# Designing a minibinder against a putative quinol monooxygenase

The binder covers a helical stretch of a putative quinol monooxygenase from Sediminibacterium, together with the loop that follows it. This surface mixes nonpolar side chains with charged and polar ones, and our 75-residue minibinder meets it with its first two helices. All structures and changes in binding described here are computed, not measured.

Target sequence: MSQYALNTRFSAHPDKGDELLSLLMKANNIVSAAKGCRLYLISHEAEDKDVFWVNELWDTREDHAISLALDGSKELMVEAAHILAHEPKQVVLTPVGGKGAEG

Starting binder: SEIKILLTLALMPTPEALLEKLMRELLEIYAKKLGKEFKYTEDSVFYIDGVKVLYVENGVYYYRDDNGNFKKYEQ

This is the structural model for those sequences.
């Protein structure tokens, strides 16, 4: 089974970047202990502190899906609705190689 | 619209069969944090303080936008 990757762009309301970072760090705390999570990298755009990217790498799609049912995940989604300026944009990817792939 | 944001966040990770249950749980939390009443009906209509905010017809989600108009959710 190939690994499962996601790149997600989150845009906070103007000057809400610190709140978005705090929320993403809480999501990291939930998923960093989850089975199959290999990467949860949180970055803001170099020229926009209110826009974040999360790069995720998971052993399987199922491991990722299970992580979203963990305690606290729903509350974080509800918090996100107030912080985000619009719906996030996400690309689902199949890793094919390189440093960091396959562990 | 925050309803659209919630639906997008829920839809990204969730099999279609479980999405309605997740949205029910999310909207209940959302309403509670605003101090508002949540109601969900057996015909898949979702209300916050008596205002319809989301409904499902034939597997298709319709959300209330910021102008009070219902929009079909499309990915």
């Amino acid at each position: 089974m190939s690994q499962y990757a996601l790149n997600t762009r989150f845009s906070a309301h103007p000057d809400k970047g610190d709140e978005l970072l705090s929320l993403l760090m809480k999501a990291n705390n939930i998923v960093s202990a989850a089975k199959g999570c290999r990467l949860y990298l949180i970055s803001h755009e170099a020229e926009d502190k209110d826009v974040f990217w999360v790069n995720e790498l998971w052993d399987t799609r199922e491991d990722h899906a299970i992580s979203l049912a963990l305690d606290g995940s729903k509350e974080l989604m509800v918090e996100a609705a107030h912080i985000l300026a619009h719906e996030p944009k996400q690309v689902v990817l199949t890793p094919v190689g390189g440093k960091g792939a396959e562990g | 619209s925050e309803i659209k944001i919630l639906l997008t966040l829920a839809l990204m990770p969730t099999p279609e069969a479980l999405l309605e249950k997740l949205m029910r749980e999310l909207l209940e939390i959302y309403a509670k944090k605003l101090g508002k009443e949540f109601k969900y009906t057996e015909d898949s209509v979702f209300y916050i303080d008596g205002v319809k905010v989301l409904y499902v017809e034939n597997g298709v989600y319709y959300y209330r936008d910021d102008n009070g108009n219902f929009k079909k959710y499309e990915q």

Each variant is made from the best design so far and compared with it. Substitutions are always in the binder.

## 1. Position 70

F to M at position 70 is predicted to improve binding. Neither side chain makes steady contact with the target from this strand, and elsewhere binder K33 loses its salt bridge to target E79, so the contacts do not explain the gain. M70 is carried forward.

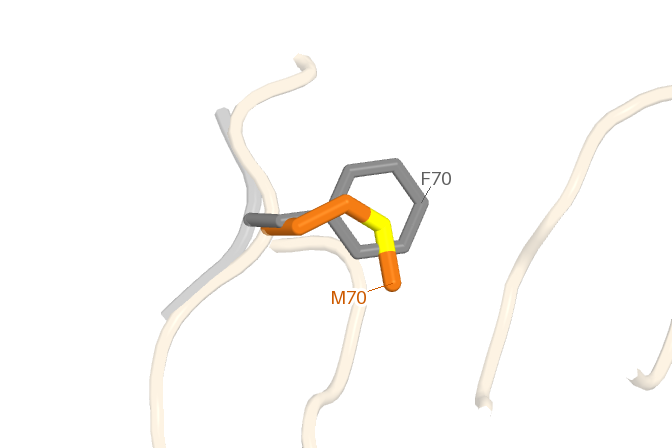
F to M at position 70, with no target residue close enough to draw; close-ups show old side chains in gray, new ones in orange and target residues in blue. In every panel, a dashed line is a polar contact in that particular model; the text counts only contacts that most of the models share.

## 2. Positions 6 and 30

With L to R at position 6 and Y to F at position 30, the modelled interface deteriorates sharply. L6 normally rests against target V78 and A81, and Y30 against V78 and H82. The variant has no reliable placement. Burying arginine's charge may be costly, but the loss of tyrosine's hydroxyl could also contribute.

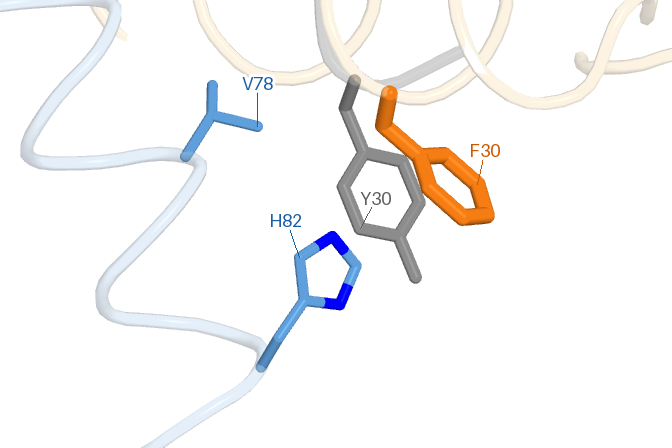
Y to F at position 30 beside target V78 and H82, with the variant laid onto the earlier design's pose.

## 3. Position 9

L to F at position 9 brings a large predicted loss. Leucine, in helix 1, touches target M77 and P88. The ring keeps these partners and adds F10, A80 and L84, so more contacts need not mean a better fit.

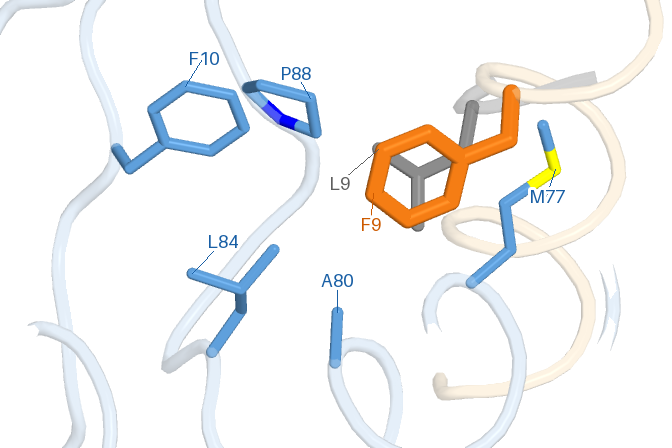
L to F at position 9, with target F10, M77, A80, L84 and P88.

## 4. Positions 8 and 22

T to A at position 8 with L to A at position 22 leaves predicted binding about the same. Residue 8 keeps target E87 but loses P88, while residue 22 now only grazes target K74. The lost contacts appear dispensable, but the pair is not kept.

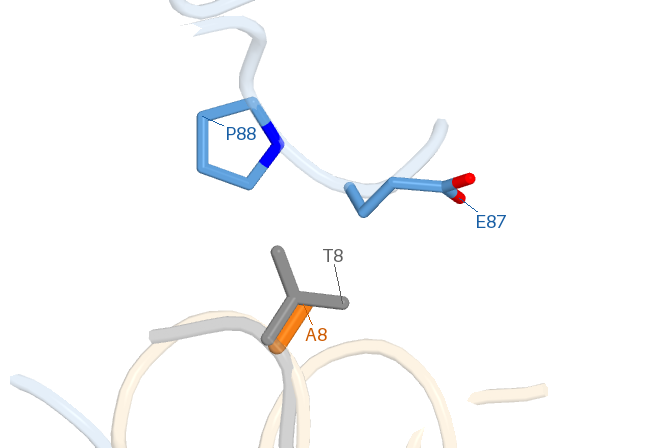
T to A at position 8, with target E87 and P88.

## 5. Position 26

L to F at position 26 is predicted to weaken binding greatly. From helix 2, leucine lies against target K74 and M77. A rigid ring may not fit that space, although the variant's placement is too uncertain to tell.

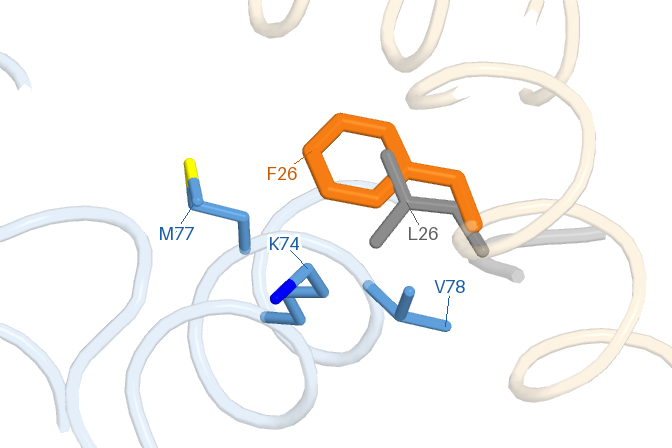
L to F at position 26, with target K74, M77 and V78.

## 6. Position 12

M to P at position 12 makes little predicted difference. Methionine contacts target P88 and Q90, whereas proline just brushes R61 and Q90, and binder I5 gains a contact with target E87. Proline often disrupts helices but may be tolerated this near the end of helix 1. M12 stays.

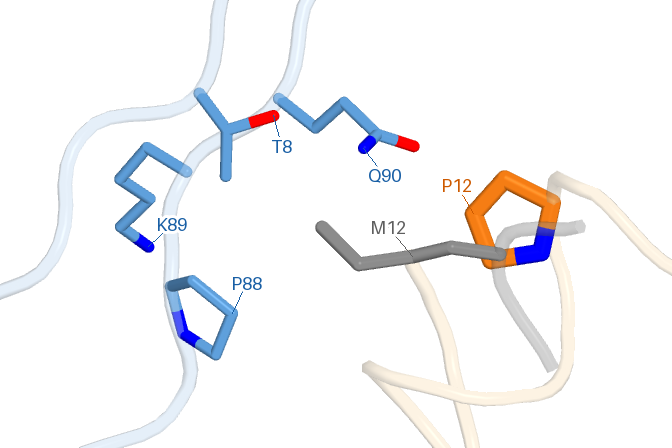
M to P at position 12, with target T8, P88, K89 and Q90.

## 7. Positions 25 and 33

E to W at position 25 and K to L at position 33 together cause a steep predicted loss, with no dependable binding arrangement. E25 forms a salt bridge with target K74 that tryptophan cannot make, while K33 hardly reaches target V78. The missing bridge is a plausible but unproven cause.

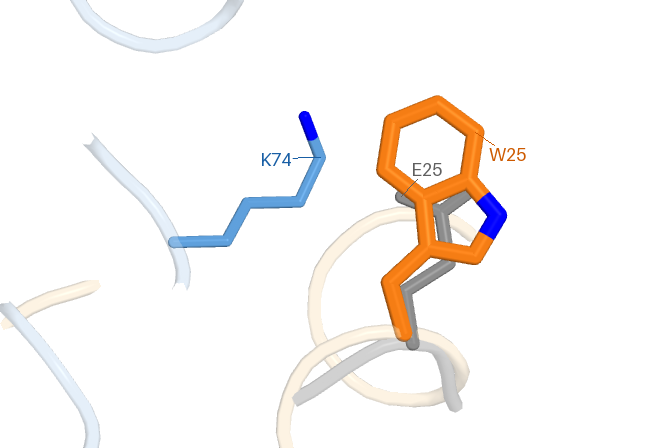
E to W at position 25, with target K74.

## 8. Position 6

L to V at position 6 is predicted to impair binding severely, leaving the binder's position uncertain. Valine is still nonpolar, but it is shorter and less suited to a helix. It may fail to fill leucine's space against target V78 and A81.

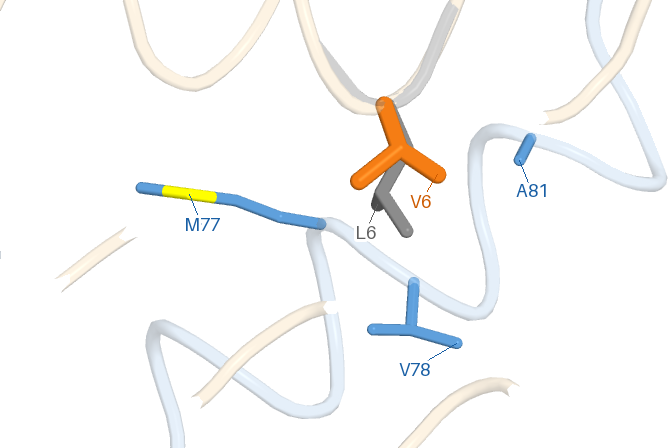
L to V at position 6, with target M77, V78 and A81.

## 9. Position 6

L to F at position 6 also gives a large predicted loss and no trustworthy model of the complex. Since both smaller and larger nonpolar residues fare badly, the surface at target V78 and A81 seems to select for leucine's shape.

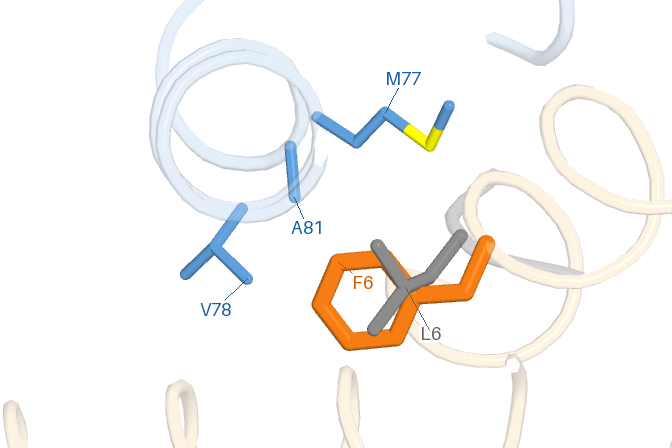
L to F at position 6, with target M77, V78 and A81.

## 10. Positions 2 and 12

The pairing of E to L at position 2 and M to L at position 12 is predicted to weaken binding. L2 still touches target A81 and H82 but cannot form glutamate's hydrogen bond to H82. L12 keeps target Q90 and loses P88. Because proline is tolerated at position 12, the hydrogen bond is the likelier explanation.

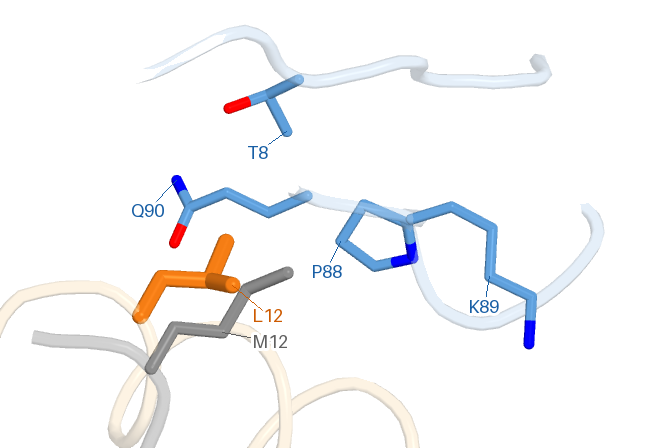
M to L at position 12, with target T8, P88, K89 and Q90.

## 11. Positions 25 and 30

With E to K at position 25 and Y to K at position 30, predicted binding falls steeply and the binder cannot be placed with confidence. The first substitution puts a like charge beside target K74, and the second removes the ring against target V78 and H82. Either could be responsible.

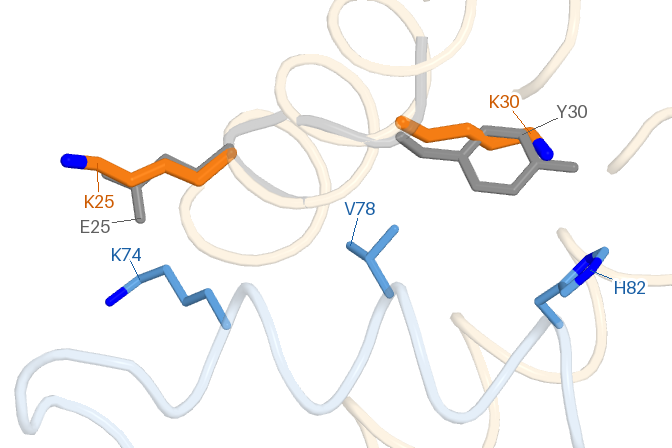
E to K at position 25 and Y to K at position 30, with target K74, V78 and H82.

## 12. Position 2

E to N at position 2 produces a large predicted loss. The shorter, neutral asparagine retains target A81 but loses all contact with H82, including the hydrogen bond. Polarity alone seems insufficient without glutamate's reach or charge.

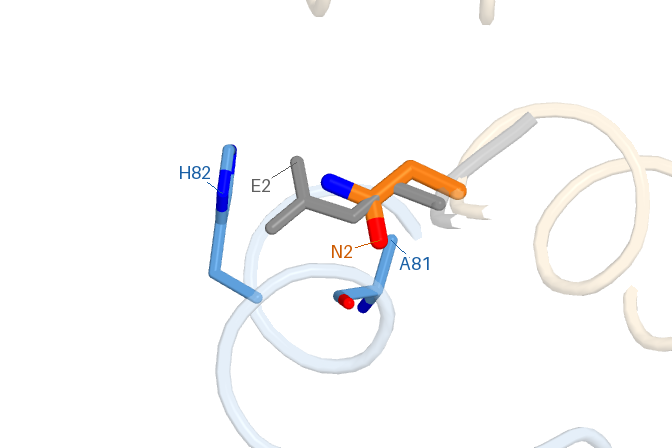
E to N at position 2, with target A81 and H82.

## 13. Positions 2 and 26

E to F at position 2 plus L to E at position 26 makes the modelled interface deteriorate badly, and no convincing pose emerges. Phenylalanine cannot reproduce the hydrogen bond to target H82. Glutamate might pair with target K74, but it also brings charge toward nonpolar M77. The two effects cannot be separated.

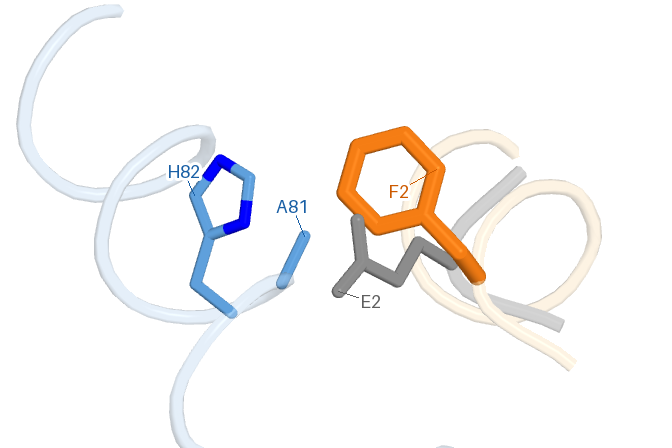
E to F at position 2, with target A81 and H82.

## 14. Positions 13 and 19

P to A at position 13 with L to V at position 19 is predicted to strengthen binding greatly. Residue 13 touches target L68 before and after, and residue 19, in helix 2, has no steady target partner in either form. The contacts offer no explanation, though a more relaxed helix 1 or altered internal packing could contribute. Both substitutions are carried forward.

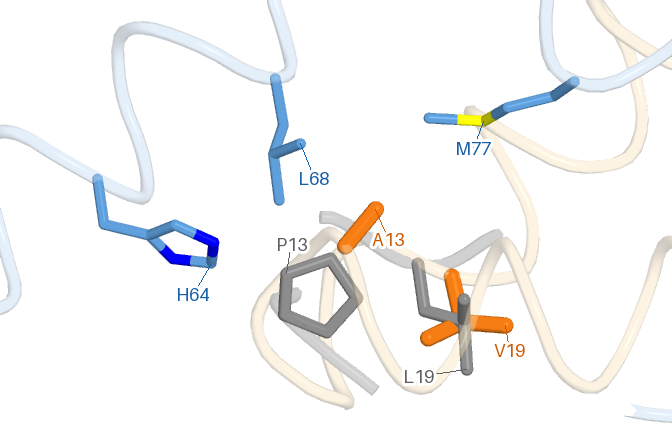
P to A at position 13 and L to V at position 19, with target H64, L68 and M77.

## 15. Position 37

E to S at position 37 leaves the modelled interface essentially unchanged. This is consistent with a loop position where neither residue steadily touches the target. E37 stays.

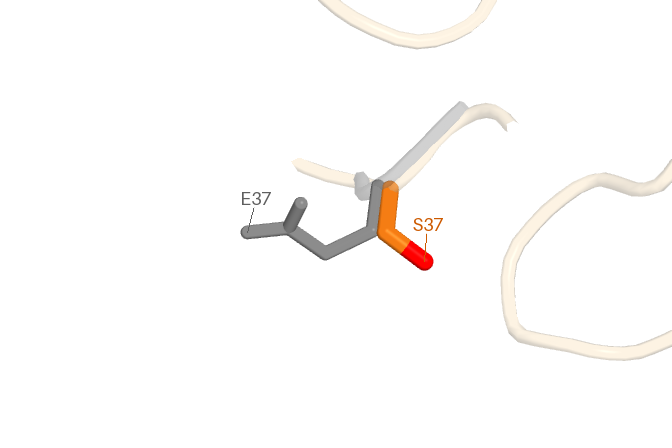
E to S at position 37, with no target residue close enough to draw.

## 16. Positions 5 and 29

A large predicted loss follows I to A at position 5 with I to L at position 29. I5 spans target A81, L84 and H86, but alanine reaches only A81. L29 keeps target K74 and V78 and adds E75. Lost nonpolar coverage at position 5 may be the main cost.

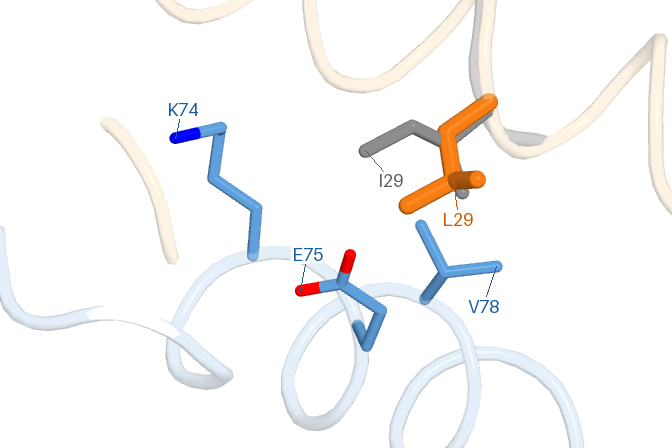
I to L at position 29, with target K74, E75 and V78.

## 17. Positions 9 and 29

L to F at position 9 with I to L at position 29 has little effect on predicted binding and is not kept. F9 again adds target F10, A80 and L84, L29 adds E75, and binder I5 picks up target E87. The contrast with variant 3 suggests that the cost of F9 depends on context, whether L29 or the substitutions kept at positions 13 and 19.

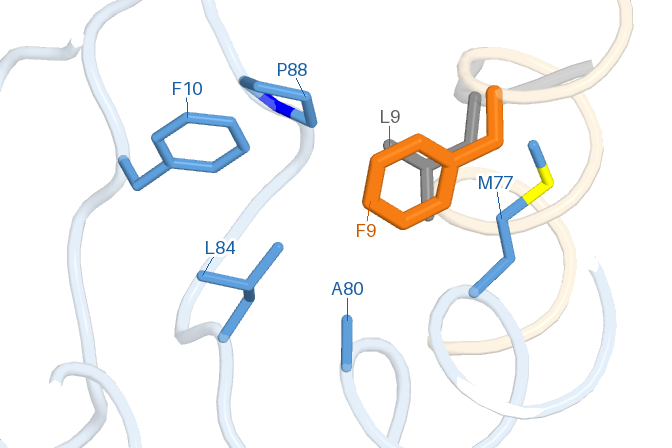
L to F at position 9, with target F10, M77, A80, L84 and P88.

## 18. Positions 5 and 29

I to P at position 5 with I to L at position 29 is predicted to impair binding heavily. Proline retains only target A81 and may distort helix 1, while L29 keeps target K74 and V78. As L29 is tolerated in variant 17, position 5 is the likelier source of the loss.

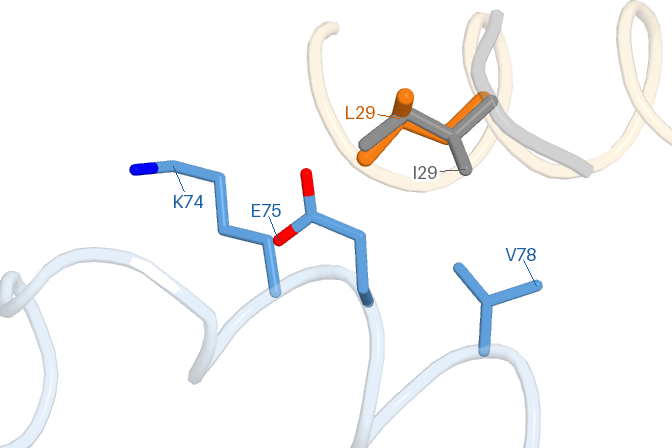
I to L at position 29, with target K74, E75 and V78.

## The resulting design

The best design overall is variant 14, which carries M70, A13 and V19 and is predicted to bind far more strongly than the start. Its interface is confidently modelled and keeps nearly all the original contacts.

Final binder: SEIKILLTLALMATPEALVEKLMRELLEIYAKKLGKEFKYTEDSVFYIDGVKVLYVENGVYYYRDDNGNMKKYEQ

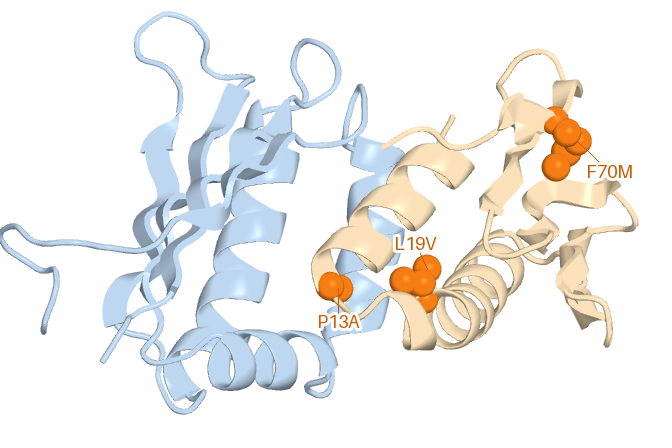
The final complex, with the target in pale blue, the binder in pale orange and side chains that differ from the start as orange spheres.

## What this target wants

The predictions favor closely fitted aliphatic side chains: binder I5 across target A81, L84 and H86, L6 against V78 and A81, and L26 against K74 and M77. Leucine is also the safer choice at position 9, facing target M77 and P88.

Around these, they favor binder E2 hydrogen bonding to target H82. They also support keeping binder E25 paired with target K74 and Y30 against V78 and H82, though these two are changed only in combinations. Binder K4 retains a salt bridge to target E87, but its importance is untested.

Binder positions 8, 12, 22 and 37 appear more forgiving. The predicted gains come from M70 and from A13 with V19, none of which adds a target partner. The predictions argue against resizing L6, shortening I5, putting a ring at position 26 or giving up the hydrogen bond to target H82.